User: A phenylalanine juts from a helix of the FlbT protein from Salipiger, in the site covered by a 71-residue minibinder.

The target is MPLKLTLNQGERLVVNGCVMMNHGKRASITIENQADVLRGNELMEPADATTPLRKICYDVQTALIDARQREALVPDIVKRLGKQAAILGGSAQAEIFEAANNISIGNFYRALKAVDKARRIEEDHR

The starting binder is MTLEEEKKEALENFKKLRATAKKLRDEGKLTEAIVLLLDEARDVLAEEFGDAGSDIMDEIDSIIDDYYASQ

A model of the two together, with the target as the first chain:
């Protein structure tokens, strides 16, 4: 199913790991076939990566976007996921396992979605 | 929450982690990443609970060993 998006000036979009920015005026685009899409408001900024789970989210996002850093990041990400699995319960813990599974098959987009869900669950319980 | 309540909750979380690991092993879904995850979680359990967590650690260790024996 096609996905219609509106991009304001300066807004970023990630499609299948490719980072794009609209330098022009507000524009409408259609992504006509299936793609892994992250909108600008779904991207974590470095300044917001302030908790262990947020830092993991940022690093998975980096692994998704920057293939040059991916190999070096994966072992540390997985180790830190293990620490979170040790202290999280319920559905948050399940999402950590889901993230590790997706890293195993190289699907960093789905891994990011899983870690972000774990983060939201954990922050909602605070 | 008291320290004792926090430790009880953490142990329950480890019991759930063990259950997830067993399910993945039984379904043939263990991977290197999952096993590394389990190994790190097992280290946290050992550090925080020692002998009190030994049964859970033994089961996690068995699951990890099963994975590497199958490689």
């Amino acid at each position: 199913m096609p996905l219609k998006l509106t991009l304001n000036q300066g807004e970023r979009l990630v499609v299948n790991g490719c980072v794009m920015m609209n330098h022009g005026k507000r524009a409408s685009i259609t992504i006509e076939n299936q793609a892994d899409v992250l909108r600008g408001n779904e991207l974590m900024e470095p300044a917001d990566a302030t908790t262990p789970l947020r830092k993991i989210c940022y690093d998975v996002q980096t692994a998704l976007i920057d293939a040059r850093q991916r190999e070096a990041l994966v072992p540390d990400i997985v180790k830190r996921l293990g620490k979170q699995a040790a202290i999280l319960g319920g559905s948050a813990q399940a999402e950590i396992f889901e993230a590790a599974n997706n890293i195993s098959i190289g699907n960093f987009y789905r891994a990011l979605k899983a870690v972000d869900k774990a983060r939201r669950i954990e922050e909602d319980h605070r | 929450m008291t320290l004792e309540e926090e430790k009880k909750e953490a142990l329950e979380n480890f019991k759930k982690l063990r259950a997830t690991a067993k399910k993945l092993r039984d379904e043939g879904k263990l991977t290197e990443a999952i096993v590394l995850l389990l190994d790190e979680a097992r280290d946290v359990l050992a550090e925080e609970f020692g002998d009190a967590g030994s049964d859970i650690m033994d089961e996690i260790d068995s699951i990890i060993d099963d994975y590497y024996a199958s490689q």

How do they meet?

Reply: All structures and outcomes here are computed predictions, not experimental results. Target Phe97 is surrounded by Leu17, Thr20 and Leu24 of binder helix 1 and Ile34, Leu37 and Leu38 of helix 2. Throughout, residues numbered 78 or higher are the target's, and lower ones are the binder's. Each step mutates the template, the best design so far.

User: Is binding gained or reduced with T20S, L24A and E48L?

Reply: Reduced, by prediction. The smaller Ser20 and Ala24 still touch Phe97, but Leu37 and Leu38 lose it, suggesting a looser enclosure of the ring. Position 48 makes no lasting contact either way.

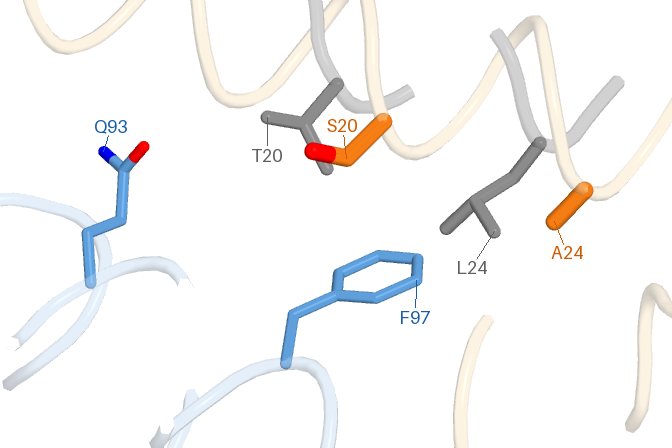
T20S and L24A, old side chains gray and new orange, with target Gln93 and Phe97 in blue. Each close-up shows one of several predicted models, with close polar atoms joined by dashes; the text follows the consensus of the predictions, so the two can differ.

User: If L24E, L37F, E40R and V44I were the only differences from the template, would binding remain the same?

Reply: No, it is predicted to decrease sharply. Phe37 reaches more target residues, yet Arg40 loses Lys83, and contacts with Val78 and Leu88 disappear elsewhere. The larger ring may shift the binder.

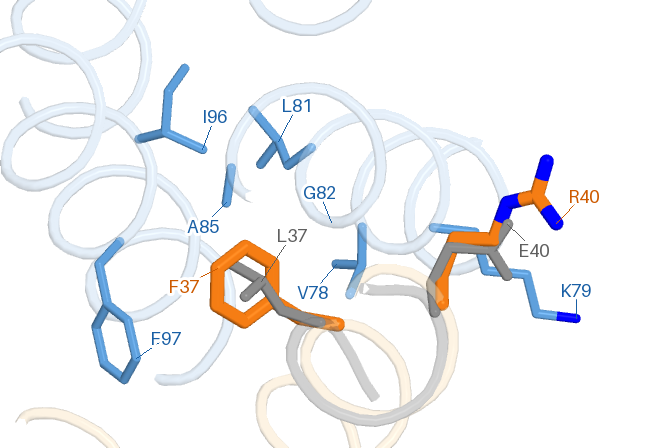
L37F and E40R near target Lys79, Gly82 and Phe97.

User: Will the target be bound less tightly after T20V, E40S, E48L and G53A?

Reply: No, about equally tightly in the model, so the template stays. Val20 keeps Phe97, while Ser40 trades Lys83 for a hydrogen bond to the Lys79 backbone. Ile34 loses Asn101, and positions 48 and 53 remain outside the interface.

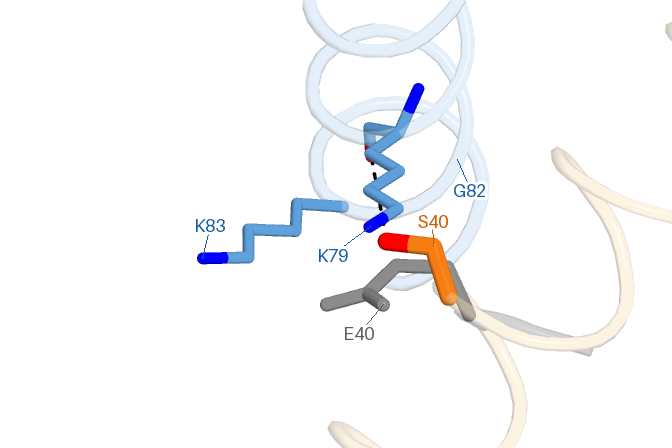
E40S beside target Lys79, Gly82 and Lys83.

User: Judge the N13T, I34N, L36Q and L37N variant: does binding drop?

Reply: Yes, predicted binding drops steeply, and no reliable bound arrangement emerges. Ile34 and Leu37 cover Phe97 in the template, and two short, polar asparagines probably replace that greasy surface poorly.

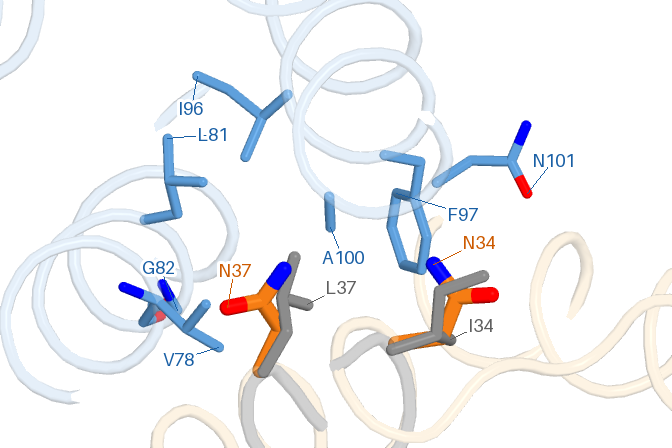
L37N and I34N overlaid on the template's pose, near target Leu81 and Phe97.

User: What is the net effect of F14L, T20R, L24A and I34V?

Reply: Essentially none is predicted, and the template stands. Leu14 loses Ala86 and Ala24 only grazes Phe97. Possibly in compensation, Arg20 hydrogen-bonds to Gln93 and the Gly90 backbone, and Lys29 forms a salt bridge with Glu98.

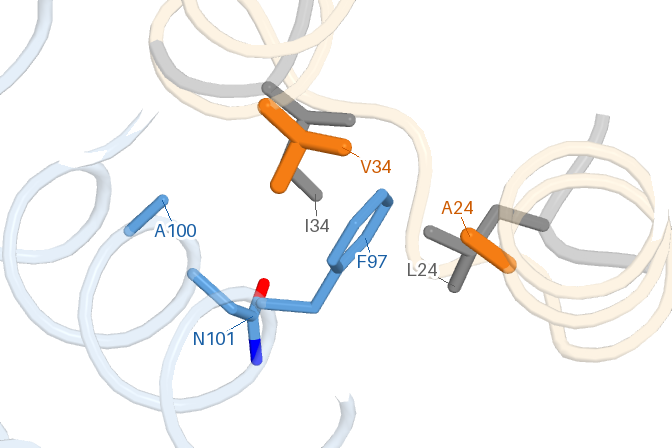
I34V and L24A with target Phe97, Ala100 and Asn101.

User: Is combining K16Q, L37W and E40W harmful or helpful?

Reply: Very harmful, apparently, as the prediction cannot place the binder with confidence. Leu37 and Glu40 lie against Gly82, where the target helix probably comes too close to admit two tryptophans.

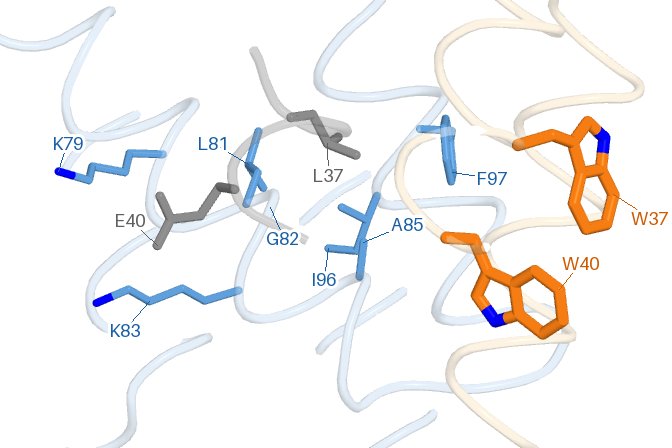
L37W and E40W overlaid on the template's pose, around target Gly82 and Lys83.

User: Is binding gained or reduced with F14L, A33S and E40V?

Reply: Reduced, in the model. Val40 keeps the glutamate's partners and Ser33 hydrogen-bonds to Ser104. However, helix 1 loses packing against Ala85, Ala86 and Leu88, which may explain the decline.

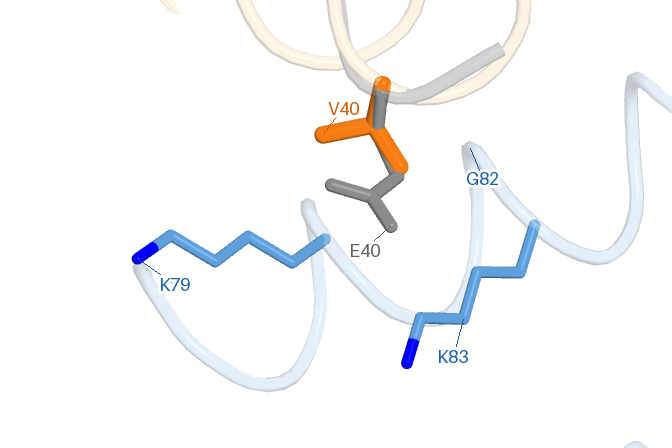
E40V against target Lys79, Gly82 and Lys83.

User: If only K16Q, I34Q and L36G changed, would binding remain the same?

Reply: No, it is predicted to increase, and this becomes the template. Where lysine hardly reaches the target, Gln16 hydrogen-bonds to Gln93 and the Gly90 backbone. Gln34 retains isoleucine's contacts, adds Ala100 and bonds to the Phe97 backbone. Gly36 stays peripheral, while Ala33 exchanges Val78 for Ala100 and Ile103. Glutamine's carbon stem and amide tip plausibly suit this edge, though no mutation can be credited alone.

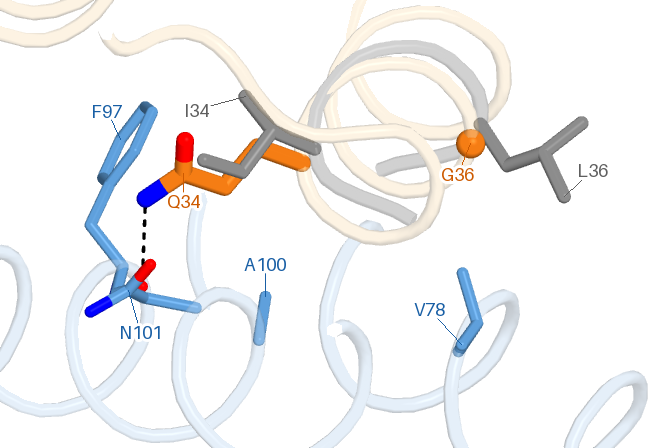
I34Q and L36G with target Val78, Phe97, Ala100 and Asn101.

User: Will the target be bound less tightly after Q16E, L17E, Q34R and L37F?

Reply: Yes, far less tightly by prediction, with no dependable placement. Likely costs include disturbing both glutamines' hydrogen bonds, burying a charge where Leu17 meets Ala85 and Phe97, and crowding position 37.

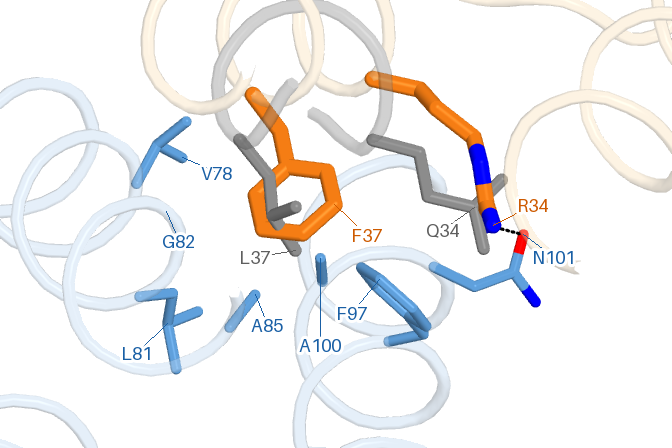
L37F and Q34R near target Gly82, Phe97 and Asn101.

User: Judge L17K, Q34Y, G36L and L37Y together: does binding drop?

Reply: Yes, modelled binding plunges and the docking is uncertain. Lysine brings charge to Leu17's nonpolar patch, and tyrosines may be too bulky where Gln34 and Leu37 flank Phe97.

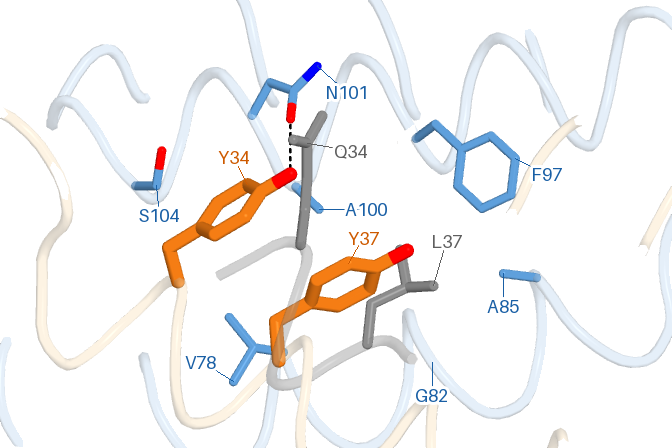
L37Y and Q34Y near target Gly82, Phe97 and Ala100.

User: What is the net effect of N13E, A33E, L37E and E40S?

Reply: A large predicted loss, without a convincing complex. In the template, Ala33 faces Ala100 and Ile103, and Leu37 faces Leu81 and Ile96. Such nonpolar surroundings probably cannot repay glutamate for shedding its water.

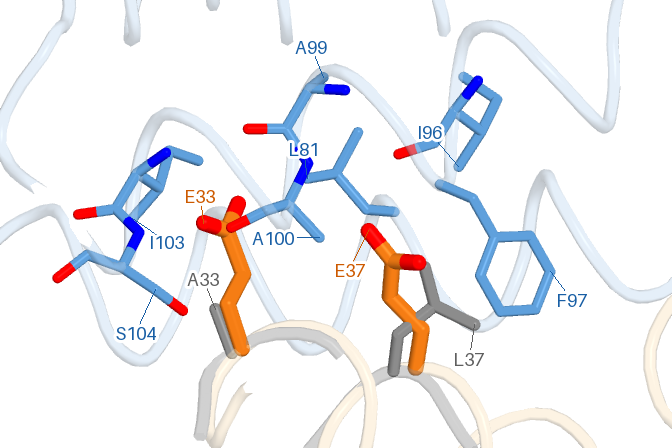
L37E and A33E overlaid on the template's pose, by target Leu81, Ile96 and Ile103.

User: Is the set K8Q, L37V, E40V and M57H harmful or helpful?

Reply: Helpful, the prediction suggests, and all four join the template. Val37 keeps Leu81, Gly82 and Phe97 but gives up Ala85 and Ile96. Val40 retains Lys79, Gly82 and Lys83, and Gln16 gains packing against Gly90. Positions 8 and 57 lie outside the interface. Compact valines may fit better over Gly82, but the contacts do not clearly explain the gain.

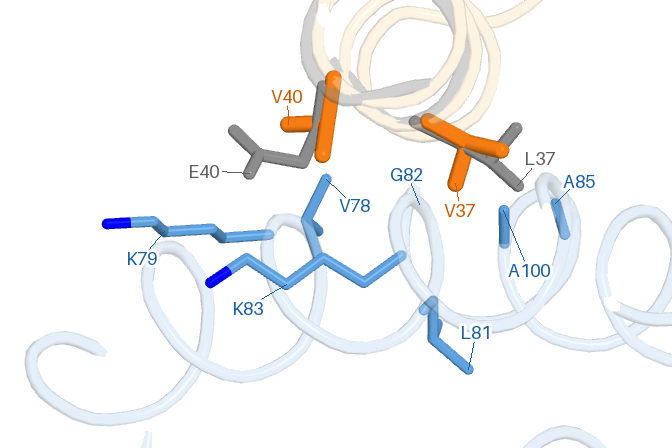
L37V and E40V against target Lys79, Leu81, Gly82 and Lys83.

User: If E32D, G36D and L38N were the only differences, would binding remain the same?

Reply: No, it is expected to decrease. Asp32 stays marginal, Asp36 now meets Val78, and Asn38 still touches Phe97. The cost may come from setting polar groups against those two hydrophobic side chains.

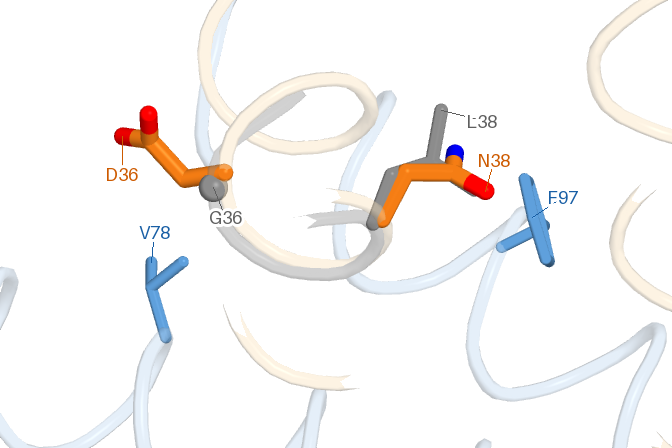
L38N and G36D beside target Val78 and Phe97.

User: Will the target be bound less tightly after Q34H, L38F and V44F?

Reply: Yes, less tightly in the model. His34 loses glutamine's packing and hydrogen bond with Phe97, Leu24 also leaves that ring, and Ala33 loses Ile103. Phe38 keeps Phe97 and Phe44 adds Ile87, apparently without making up the difference.

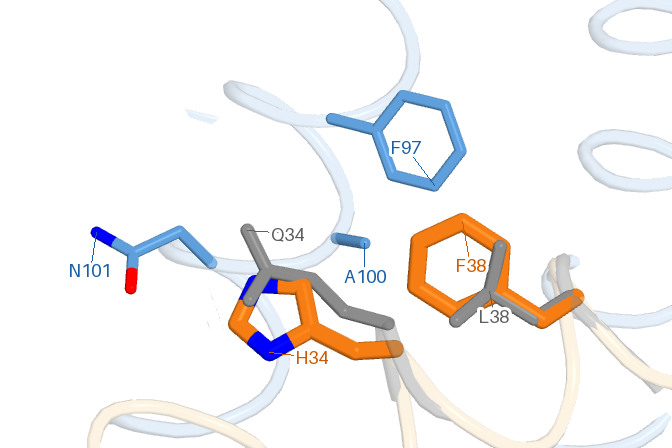
Q34H and L38F with target Phe97, Ala100 and Asn101.

User: Judge the N13Y, T31R, Q34L and V40L variant: does binding drop?

Reply: Yes, computed binding falls heavily, leaving no trustworthy pose. In the template, Asn13 hydrogen-bonds to the Ile87 backbone, loop residue Thr31 to Ser104, and Gln34 to the Phe97 backbone. Replacing all three probably disrupts these anchors.

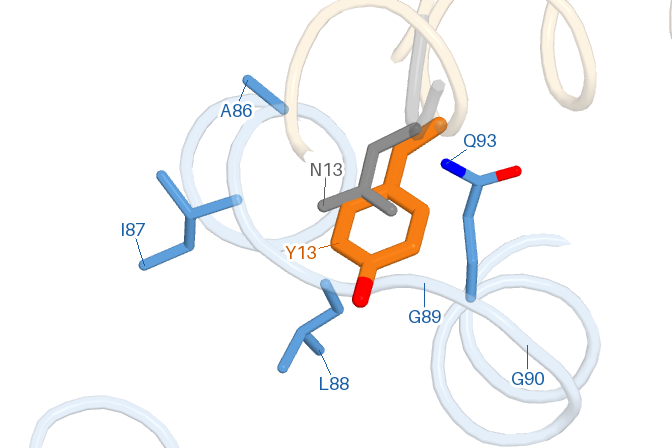
N13Y overlaid on the template's pose, near target Ile87, Leu88 and Gln93.

User: What is the net effect of L17V, L24F, V37A and A41L?

Reply: A severe predicted loss, with the binder's position unresolved. Shrinking Leu17 and Val37 may leave gaps beside Phe97, while enlarging Leu24 and Ala41 may crowd Phe97 and Ala86 respectively.

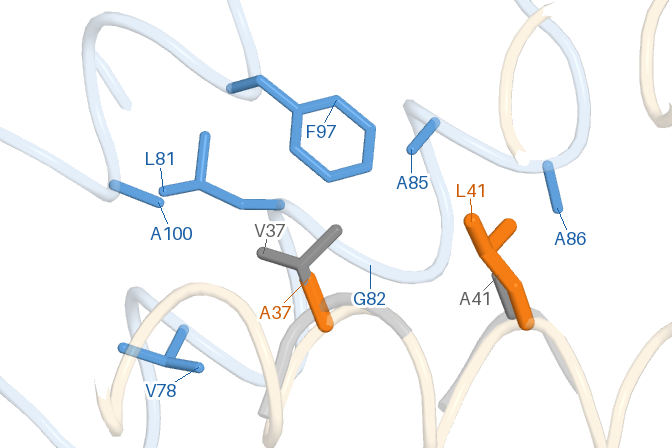
V37A and A41L overlaid on the template's pose, by target Gly82, Ala86 and Phe97.

User: Are Q34L, G36L, V37M and V44L together harmful or helpful?

Reply: Strongly harmful, it appears, and no firm binding mode is predicted. Leu34 cannot make glutamine's side-chain hydrogen bond, and longer residues along helix 2 may hinder its approach to Val78, Gly82 and Ala86.

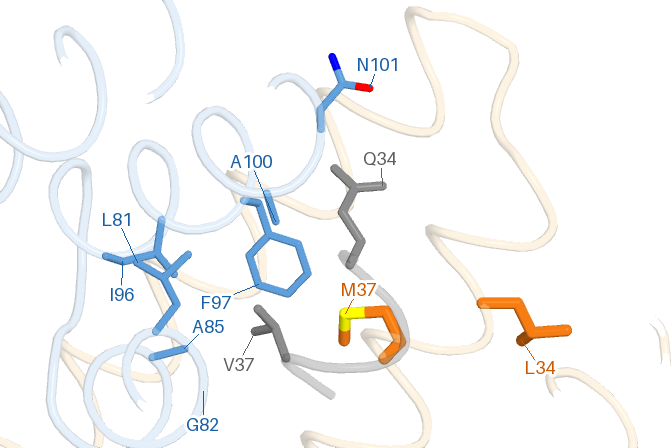
V37M and Q34L overlaid on the template's pose, near target Gly82, Phe97 and Asn101.

User: Which design is best overall?

Reply: The one carrying K16Q, I34Q and L36G, followed by K8Q, L37V, E40V and M57H. It is predicted to bind far better than the start, with a confidently modelled interface.

Its sequence is MTLEEEKQEALENFKQLRATAKKLRDEGKLTEAQVGVLDVARDVLAEEFGDAGSDIHDEIDSIIDDYYASQ

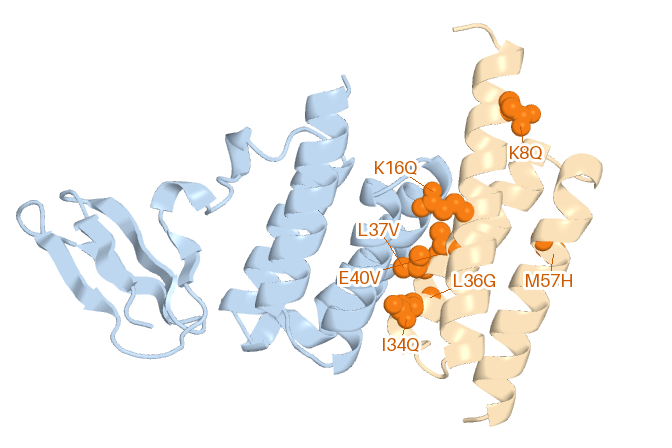
The final complex, target pale blue and binder pale orange, with mutated side chains as orange spheres.

User: What does this target want from a binder?

Reply: The predictions favor a largely nonpolar collar around target Phe97, built from binder Leu17, Thr20, Leu24, Val37 and Leu38. Compact Val37, Val40 and Ala41 suit the target helix at Gly82 and Ala86, supported by Phe14 and Val44, while little Ala33 fits beside Ala100 and Ile103. At the rim, they favor neutral hydrogen bonders: Asn13, Gln16, Thr31 and Gln34.

They disfavor aromatic or polar residues at binder position 37, charges at 17 or 33, and wholesale enlargement of helix 2's contact face. Because the mutations come in groups, each single-position preference remains an inference.